Notebook: antibody Fv candidates against acylphosphatase

The surface under study was a patch of acylphosphatase formed by a tryptophan-bearing loop, the helix that follows it, part of a second helix and a proline-rich loop. It mixes exposed aromatic rings with charged side chains of both signs. The binder was an antibody Fv, with heavy chain H: and light chain L:. Residues are numbered sequentially along each chain as shown.

Target, acylphosphatase: MREMAAIVRGRVQGVWFRGWTRETARAIGATGWVRNLPDGTVEILAHGTDAQLDQLEAALWQGPPLARVTAIESRRADTDAPLPDFSVRR

Starting binder: VH: QVQLQQSAAELARPGASVKMSCKASGYISILIYIHWIKQRPGQGLEWIGYIVPETGRIEYNQKFRDKTTLTADKSSSTAYMQLSSLTSEDSAVYYCARFDLFKAGALYWGQGTLVTVSA VL: QAVVTQESALTTSPGETVTLTCRSSTGTDEDLVPVNWVQEKPDHLFTGLIGGTSNRMPGVPARFSGSLIGDKAALTITGAQTEDEAIYFCALYYGGRFVFGGGTKLTVL

This is the structural model for those sequences.
């Protein structure tokens, strides 16, 4: 299992981005969480296979229709403790 | 142009089961949900649940969990819903609807399958 | 436990602008919950009009538009036509599930 930590920049808050990310991750079969950061970005932690995380990252560039993603900064590492579901955090 | 073709009307007796189909034309991806919706005469719309045909992910409305079984065959782009232990309250039109998460949650409706349960 | 409220009936005339509304009681935090608008015509013919609150679906006439007005979602028909006489449902996508309003019967006289 792999862990991806990502920061998404752009017009990504107040546009259903967190809810959209949760539903997208659940459809892919990835687990983790998503939250808004005070600087206007969105932070994501995701667990899955590299194929699942590739699909999620590609989907994040698209986002929901009112979002405008301008950058994604991500890194991956191995994990032995994947989360059981995908949630929205505070 | 997205089309959903639903199977023909069903006439069934109480206690029986019926299985209906929903064939999607066009593009199928991991972000496509097939939702099922019930409409009884003079009543509103009730959400039954969904299946993601590409991954097999399913969620049910708790009200319908013991009544319905959702399956899919991704090779034929067809989703199925089985209703079990039929009663007169199951007489309704059942719709499948394609929800495309990328296209702003666009919702494309099938033409409906009428189920009539009578003794 | 979301409850979705719509006007039960509205009447308009050809050429007029009419706005249908959809309000949710849900306690979701914030992000605009996406709203779908669906038209039901006789013989249970359902046609999606608007997805994601404001995006017109392919083939839907330009007179239909979706927006937010305060705490409500709105479907506006600019220059109503007699063929727009129908029942209009809003559907909220909440937590992976759809919650439907009771529908608004639009009469065009």
């Amino acid at each position: 299992m792999r862990e991806m930590a990502a920061i998404v920049r752009g017009r990504v808050q107040g546009v259903w981005f967190r809810g959209w990310t949760r539903e997208t991750a659940r459809a892919i079969g990835a687990t983790g969480w998503v939250r808004n950061l005070p600087d206007g970005t969105v932070e994501i932690l995701a667990h899955g296979t590299d194929a699942q995380l590739d699909q999620l990252e590609a989907a994040l560039w698209q986002g929901p229709p009112l979002a405008r993603v301008t950058a994604i900064e991500s890194r991956r590492a191995d994990t032995d403790a994947p989360l059981p579901d995908f949630s929205v955090r505070r | 142009q997205v089309q959903l073709q639903q199977s023909a009307a069903e006439l069934a007796r109480p206690g029986a089961s019926v299985k209906m189909s929903c064939k999607a034309s066009g593009y199928i991806s991991i972000l496509i949900y097939i939702h099922w919706i019930k409409q009884r005469p003079g009543q509103g719309l009730e959400w039954i649940g969904y299946i993601v045909p590409e991954t097999g992910r399913i969620e049910y409305n708790q009200k319908f969990r013991d009544k319905t079984t959702l399956t899919a065959d991704k090779s034929s782009s067809t989703a199925y819903m089985q209703l079990s232990s039929l009663t007169s309250e199951d007489s309704a039109v059942y719709y499948c609807a394609r929800f495309d998460l990328f296209k702003a949650g666009a919702l494309y409706w099938g033409q409906g399958t009428l189920v009539t349960v009578s003794a | 436990q979301a409850v979705v409220t719509q006007e039960s009936a509205l009447t308009t005339s050809p050429g007029e602008t009419v706005t249908l509304t959809c309000r949710s009681s849900t306690g979701t935090d914030e992000d605009l919950v996406p709203v779908n608008w669906v038209q039901e015509k006789p013989d249970h013919l359902f046609t999606g009009l608007i997805g994601g609150t404001s995006n017109r679906m392919p083939g839907v006439p330009a007179r239909f538009s979706g927006s937010l007005i305060g705490d409500k979602a709105a479907l506006t028909i600019t220059g109503a036509q007699t063929e727009d006489e129908a029942i209009y449902f809003c559907a909220l996508y909440y937590g992976g599930r759809f919650v439907f309003g009771g529908g608004t019967k639009l009469t065009v006289l």

In target numbering, the first loop carries W16, the helix runs through W20, R22, E23, R26 and A27, the second helix offers A59 and Q62, and the last loop holds P65 and L66. Structures and outcomes alike were computed, by a model that judged predicted interfaces; nothing here was measured.

1. Candidate 1 combined three replacements in the starting binder: H:L101→F in CDR-H3, L:D31→W in CDR-L1 and L:G96→M in CDR-L3. The starting binder had no reliable predicted pose, so the old contacts were unknown. Bearing these substitutions, the binder was predicted to bind the target less strongly, by a plain margin. The new pose was no more reliable, so the contacts gave no reason. The starting binder stayed the current lead.

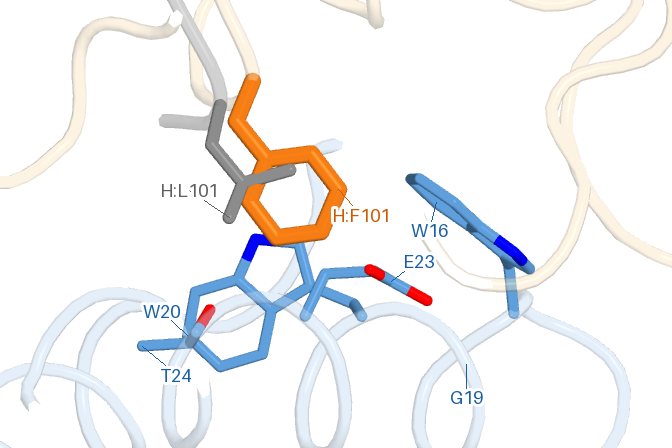
Close-up of H:L101→F, with the old side chain in gray, the new one in orange and target residues W16, G19, W20, E23 and T24 in blue. In every panel, a dashed line is a polar contact in that particular model; the discussion ignores those that don't recur across predictions.

2. Candidate 2 made one replacement, L:G96→H in CDR-L3, again with no dependable view of what the glycine touched. Predicted affinity for the target following L:G96→H, with the current lead as reference, plainly decreased. The histidine could not be placed with confidence either, and the cause stayed open. The lead was unchanged.

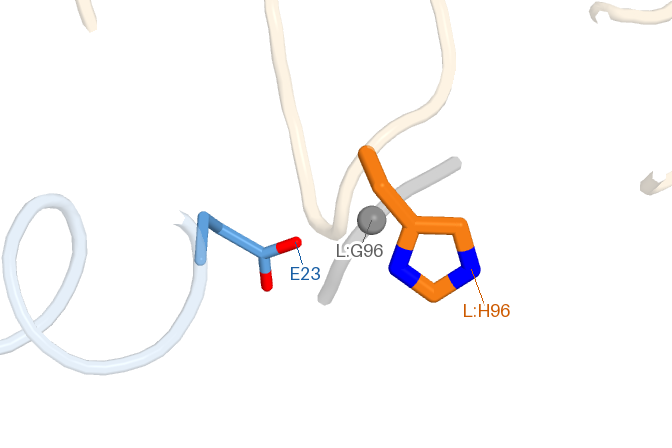
Close-up of L:G96→H with target residue E23.

3. Candidate 3 replaced H:L101→M in CDR-H3, where the old leucine's contacts were likewise unknown. For this variant, we'd expect binding to be far stronger than the current lead's. A confident pose now appeared: M101 packed against target W16, W20 and E23, and its backbone hydrogen-bonded to W20. Methionine's long, nonpolar side chain probably suited the two tryptophans. H:L101→M was carried forward in the new lead.

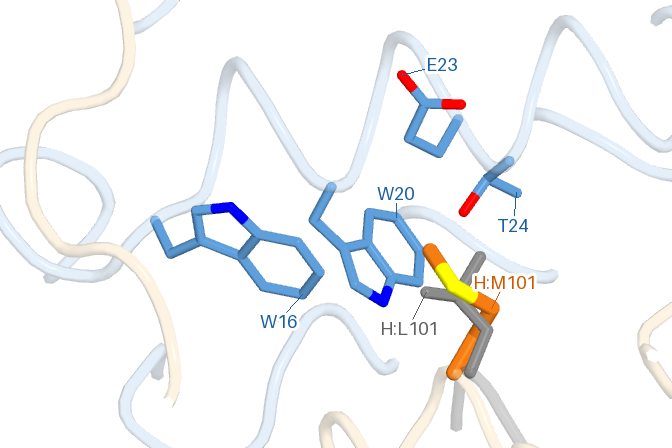
Close-up of H:L101→M with target residues W16, W20, E23 and T24.

4. Candidate 4 replaced H:F102→I in CDR-H3. The phenylalanine had lain against target W20, A59 and Q62. What the variant did to predicted binding, relative to the current lead, was plainly to reduce it. I102 kept only Q62, while H:T55 lost its packing on I28 and H:M101 its packing on E23. The likely reason was that isoleucine, smaller and not aromatic, covered less of the helices. The lead stood.

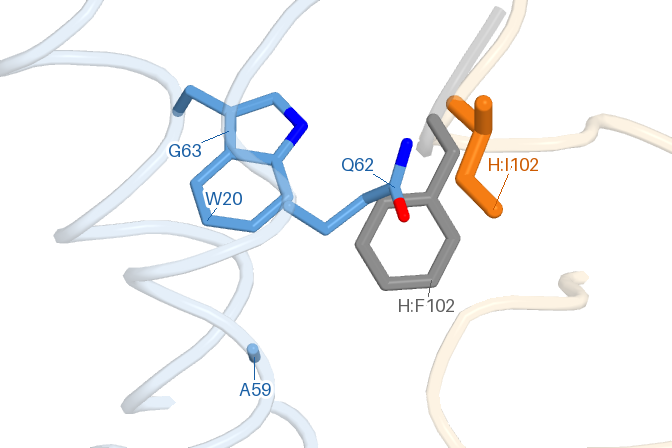
Close-up of H:F102→I with target residues W20, A59, Q62 and G63.

5. Candidate 5 replaced H:T55→P in CDR-H2. The threonine side chain had hydrogen-bonded to the backbone of target A27 and packed on A27 and I28. Predicted affinity for the target after H:T55→P: greatly reduced. P55 only grazed A27 and I28. L:D31 and L:L32 gained contacts with F17, G19 and R18, but H:R57 left A27, and L:E30 lost its hydrogen bond to W16 and salt bridge with R22. Proline has no hydroxyl, which probably cost the bond to A27. The lead stood.

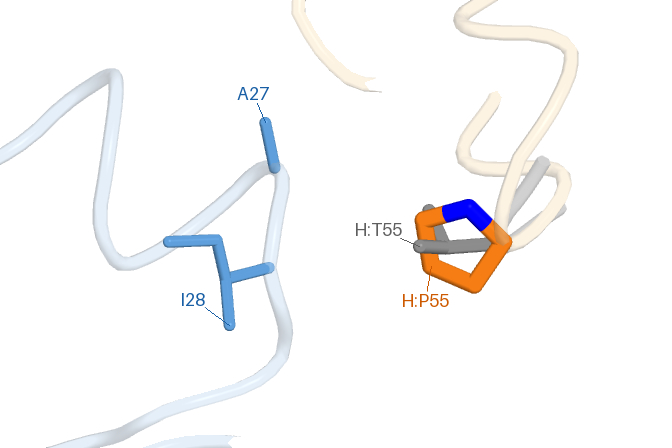
Close-up of H:T55→P with target residues A27 and I28.

6. Candidate 6 replaced L:G95→Y in CDR-L3, where the glycine had made only slight contact with target R22 and E23. Bearing the L:G95→Y substitution, the binder was predicted to bind the target with about the same strength. Y95 packed on R22, H:E59 formed a salt bridge with R26 and L:N55 reached P65. In exchange, L:E30 lost its hydrogen bond to W16 and salt bridge with R22, and L:D31 its bond to the W16 backbone. These gains and losses probably offset one another. The lead was kept.

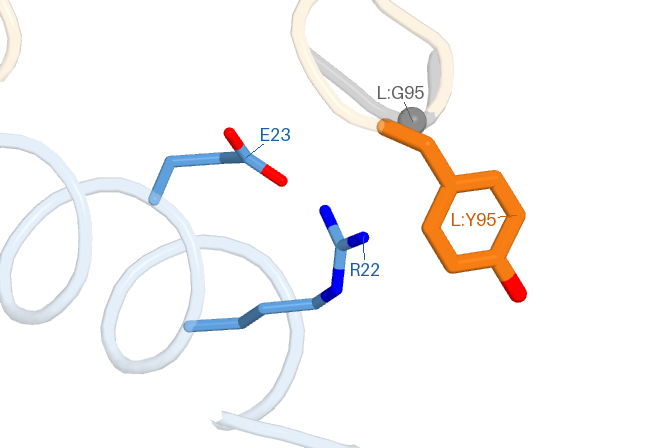
Close-up of L:G95→Y with target residues R22 and E23.

7. Candidate 7 combined H:T55→G in CDR-H2, H:A104→F in CDR-H3 and L:E30→A in CDR-L1. T55 had bonded to the A27 backbone and packed on A27 and I28; A104 had packed on W16 and P65; E30 had hydrogen-bonded to W16 and formed a salt bridge with R22. Predicted affinity following these replacements, with the current lead as reference, decreased greatly. No reliable pose remained. Glycine and alanine could supply neither the hydroxyl nor the charge they replaced, a plausible cause, though the three changes could not be separated. The lead stood.

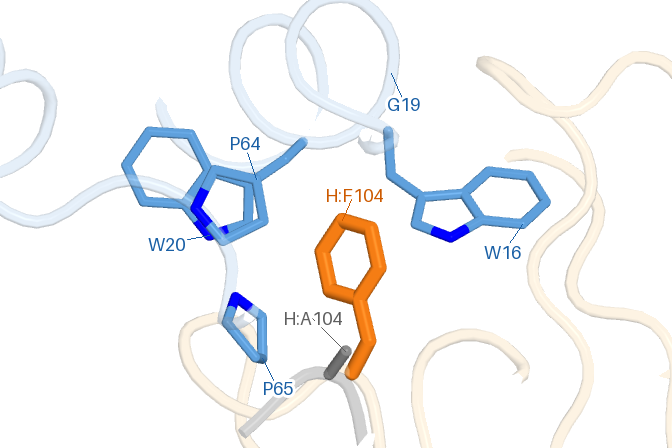
Close-up of H:A104→F with target residues W16, G19, W20, P64 and P65.

8. Candidate 8 combined H:Y33→N in CDR-H1, L:V33→F in CDR-L1 and L:G95→E in CDR-L3. The Y33 side chain had hydrogen-bonded to the backbone of target E23 and packed on A27; V33 had lightly touched W16, and G95 had lightly touched R22 and E23. For this variant, we'd expect binding to be far weaker than the current lead's. The pose was again unreliable, so the contacts could not show which replacement did the harm. The lead stood.

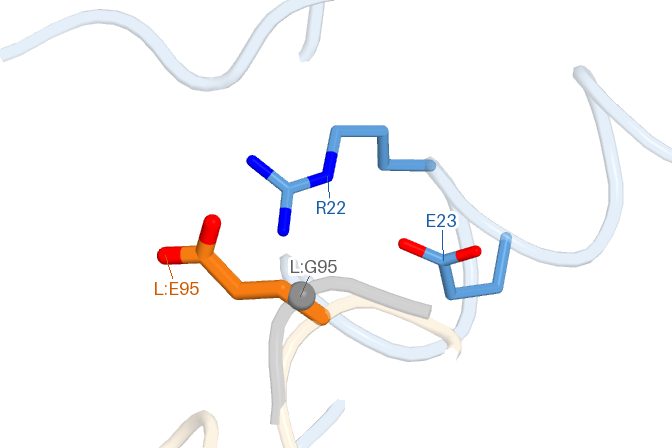
Close-up of L:G95→E with target residues R22 and E23.

9. Candidate 9 replaced H:Y50→K in CDR-H2, where the tyrosine had only grazed target E23. What the variant did to predicted binding, relative to the current lead, was essentially nothing. K50 formed a salt bridge with E23, as its opposite charge would allow, and H:Y33 hydrogen-bonded to the A27 backbone. Meanwhile H:R57 lost its packing on A27 and L:D31 its bond to the W16 backbone, which may have cancelled the gain. The lead was kept.

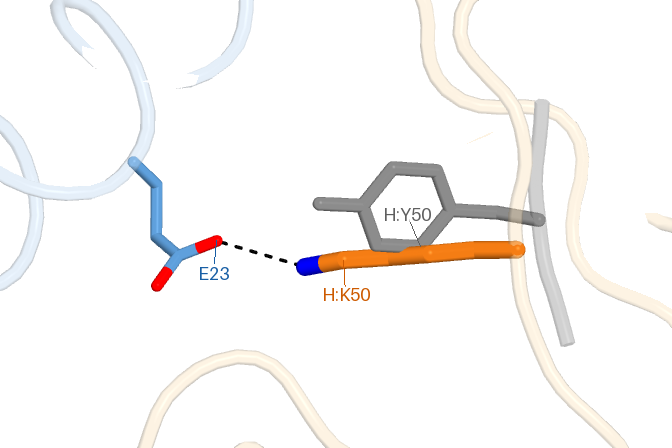
Close-up of H:Y50→K with target residue E23.

10. Candidate 10 replaced L:P34→V in CDR-L1; the proline had packed on target W16. Predicted affinity for the target after L:P34→V: plainly improved. V34 still packed on W16, as a nonpolar side chain should. Around it, L:E30 exchanged its side-chain contacts with W16 and R22 for a backbone-to-backbone bond with W16, while L:D31 left G14, packed on R18 and paired backbone to backbone with G19. The gain probably came from this resettled loop more than from V34's own contact. L:P34→V joined the lead.

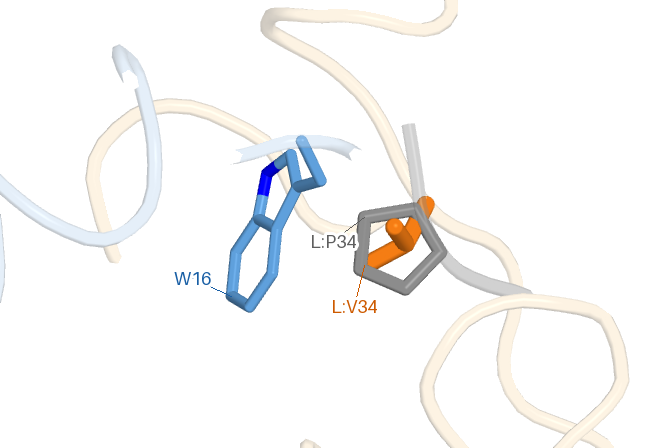
Close-up of L:P34→V with target residue W16.

11. Candidate 11 combined H:F102→G in CDR-H3, L:E30→P in CDR-L1 and L:N55→I in CDR-L2. F102 had packed on target W20, A59 and Q62, E30 had bonded backbone to backbone with W16, and N55 had packed on P65. Bearing these substitutions, the binder was predicted to bind the target more strongly, by a plain margin. G102 offered a backbone hydrogen bond to Q62, P30 kept the W16 bond, and I55 covered both P65 and L66. Elsewhere, H:L31 reached W20, H:F99 reached W16 and H:E59 paired with R26, while H:Y33, H:T55 and H:A104 lost some packing. Nonpolar isoleucine probably suited P65 and L66, but no single replacement could be credited. All three were carried forward.

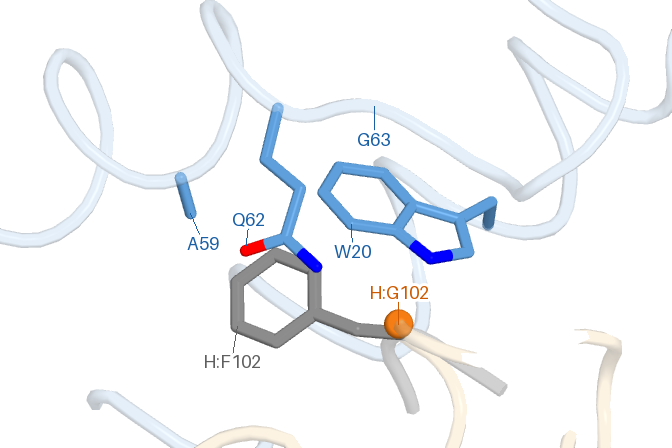
Close-up of H:F102→G with target residues W20, A59, Q62 and G63.

12. Candidate 12 combined H:G102→F in CDR-H3, L:S54→G in CDR-L2 and L:G96→S in CDR-L3. G102 had made its backbone bond to target Q62, S54 had brushed L66, and G96 had made a backbone bond to E23. Predicted affinity following these replacements, with the current lead as reference, plainly decreased. F102 packed on W20, A59 and Q62 again, and S96 bonded to and packed on E23, but G54 had no steady contact. H:L31 lost W20, H:R57 lost A27 and H:E59 lost R26. The bulky phenylalanine may have displaced L31, though the changes came together. The lead stood.

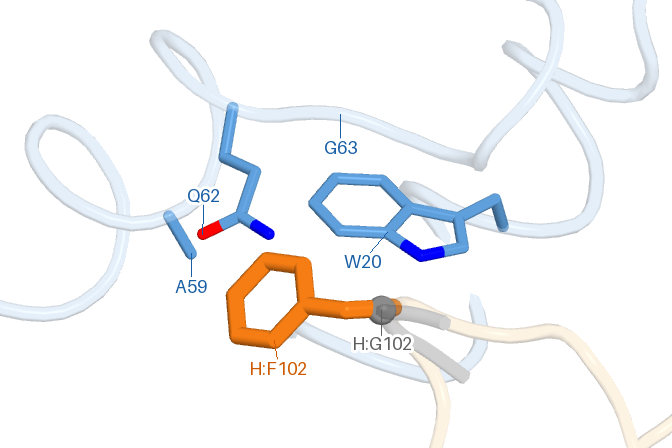
Close-up of H:G102→F with target residues W20, A59, Q62 and G63.

13. Candidate 13 combined H:L31→I in CDR-H1 with L:D29→T and L:D31→E in CDR-L1. L31 had packed on target W20, and D29 had grazed R18. D31 had formed a salt bridge with R18, bonded to N36 and the G14 backbone, paired backbone to backbone with G19, and packed on G14 and R18. For this variant, we'd expect binding to be far weaker than the current lead's. I31 moved to I28, and T29 touched nothing steadily. E31 kept the salt bridge and the G14 backbone bond but lost G19 and N36. Glutamate has the same charge as aspartate but is longer, which may have upset this network; the shares remained unknown. The lead stood.

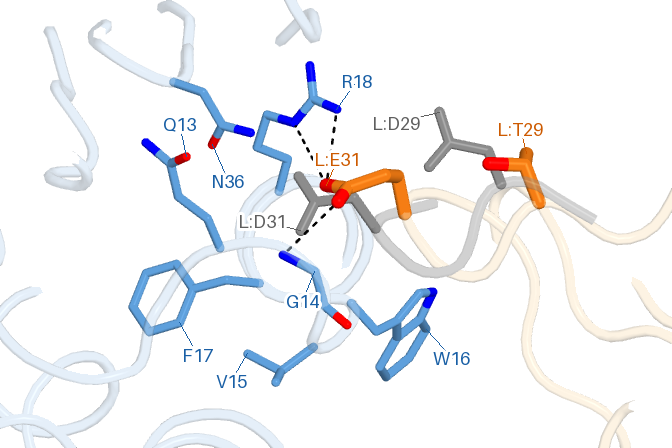
Close-up of L:D31→E and L:D29→T with target residues Q13, G14, V15, W16, F17, R18 and N36.

14. Candidate 14 combined H:R57→Y in CDR-H2, H:M101→L in CDR-H3 and L:P30→E in CDR-L1. R57 had packed on target R26 and A27 despite sharing R26's charge; M101 had packed on W16, W20 and E23 with a backbone bond to W20; P30 had held its backbone bond to W16. What the variant did to predicted binding, relative to the current lead, was to reduce it greatly. Y57 hydrogen-bonded to R26 and kept the packing, and E30 kept its bond and added G14. L101 kept the tryptophans but lost E23, perhaps because leucine is shorter. H:F99 also left W16. The lead stood.

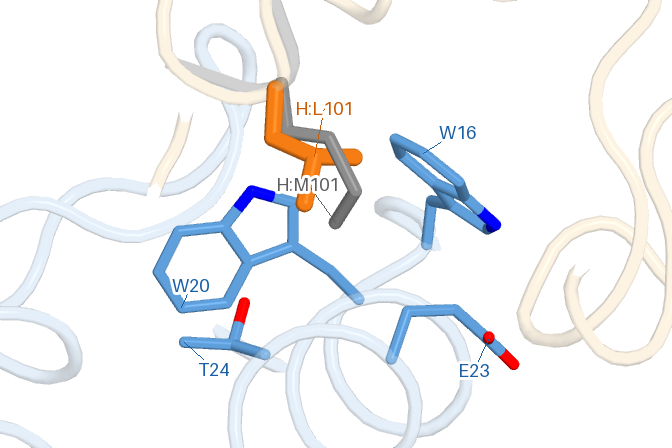
Close-up of H:M101→L with target residues W16, W20, E23 and T24.

15. Candidate 15 tested L:P30→E alone, against the same proline with its backbone bond to target W16. Predicted affinity for the target after L:P30→E: about unchanged. E30 kept that bond, which does not depend on the side chain and probably explains the tolerance, although H:E59 lost its salt bridge with R26. This replacement alone therefore did not account for candidate 14's large predicted loss. The lead was kept.

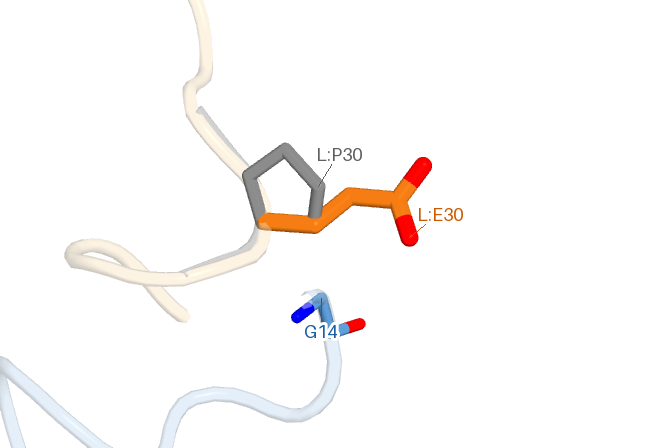
Close-up of L:P30→E with target residue G14.

16. Candidate 16 combined H:L31→I in CDR-H1, H:A104→E in CDR-H3 and L:V34→L in CDR-L1. L31 had packed on target W20, A104 had lightly touched P65, and V34 had packed on W16. Bearing these substitutions, the binder was predicted to bind the target far less strongly. I31 only skimmed A27, I28 and Q55, E104 still just touched P65, and L34 stayed on W16. H:I30 and H:V52 lost I28 and A27, outweighing new packing by H:Y33 and L:Y93. Isoleucine's different shape may have cost the W20 contact, as in candidate 13, but neither test isolated it. The lead stood.

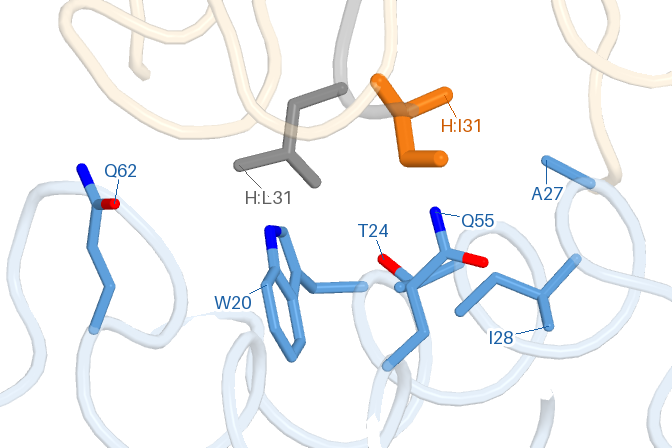
Close-up of H:L31→I with target residues W20, T24, A27, I28, Q55 and Q62.

17. Candidate 17 combined H:Y33→F in CDR-H1, H:A104→P in CDR-H3 and L:Y93→R in CDR-L3. The Y33 side chain had bonded to the backbone of target E23, A104 had touched P65 lightly, and Y93 had packed on W16. Predicted affinity following these replacements, with the current lead as reference, was maintained. F33 lost the hydrogen bond, having no hydroxyl, but packed on A27; P104 changed little; R93 stayed on W16 and added a salt bridge with E23. That new charge pair may have offset the lost bond and the broken H:E59 to R26 bridge. The lead was kept.

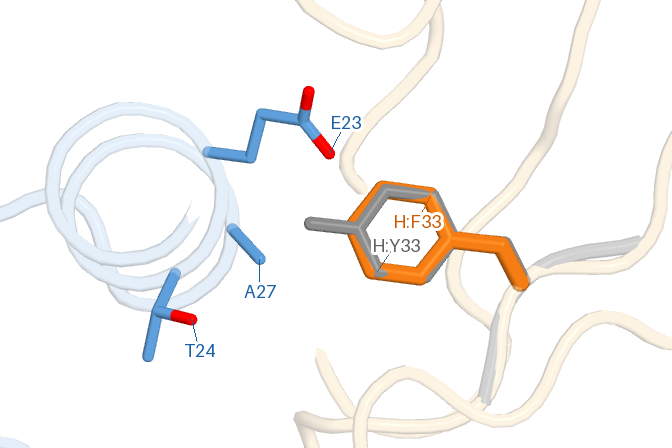
Close-up of H:Y33→F with target residues E23, T24 and A27.

The overall best was candidate 11, carrying H:L101→M, H:F102→G, L:P34→V, L:E30→P and L:N55→I, and predicted to bind far more strongly than the starting binder.

Best binder: VH: QVQLQQSAAELARPGASVKMSCKASGYISILIYIHWIKQRPGQGLEWIGYIVPETGRIEYNQKFRDKTTLTADKSSSTAYMQLSSLTSEDSAVYYCARFDMGKAGALYWGQGTLVTVSA VL: QAVVTQESALTTSPGETVTLTCRSSTGTDPDLVVVNWVQEKPDHLFTGLIGGTSIRMPGVPARFSGSLIGDKAALTITGAQTEDEAIYFCALYYGGRFVFGGGTKLTVL

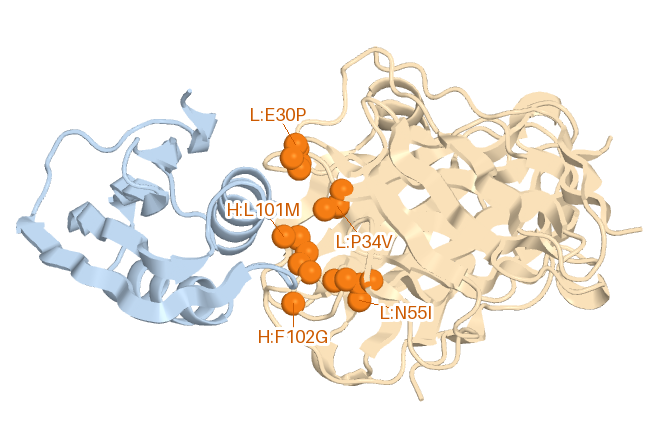
The whole complex, with the target in pale blue, the binder in pale orange and the side chains that differ from the start as orange spheres.

What this target wants from a binder, as far as the predictions go, is nonpolar cover over W16 and W20, joined to well-placed polar contacts. H:101 carried the clearest lesson: methionine, tested alone, was strongly favored over leucine. At H:102, isoleucine alone was disfavored against phenylalanine; glycine with its backbone bond to Q62 appeared in the best binder, but only alongside other changes.

At H:55, the predictions favored a small side chain with a hydroxyl to bond the A27 backbone. Proline alone was strongly disfavored, and glycine fared badly in a combination. Leucine at H:31 looked worth keeping over W20, since both combinations with isoleucine did much worse. At L:31, aspartate linked R18, G14, G19 and N36; the longer glutamate was tried only in company, so its cost is uncertain.

At L:34, valine was favored over proline against W16, while leucine remained unresolved. A nonpolar residue at L:55 suited P65 and L66, though isoleucine was never isolated. L:30 tolerated proline or glutamate while its backbone bond to W16 held. New charge pairs with E23, from H:50 or L:93, brought no net predicted gain. The predictions advised against giving up the H:55 hydroxyl, or trading away established contacts for a single new one.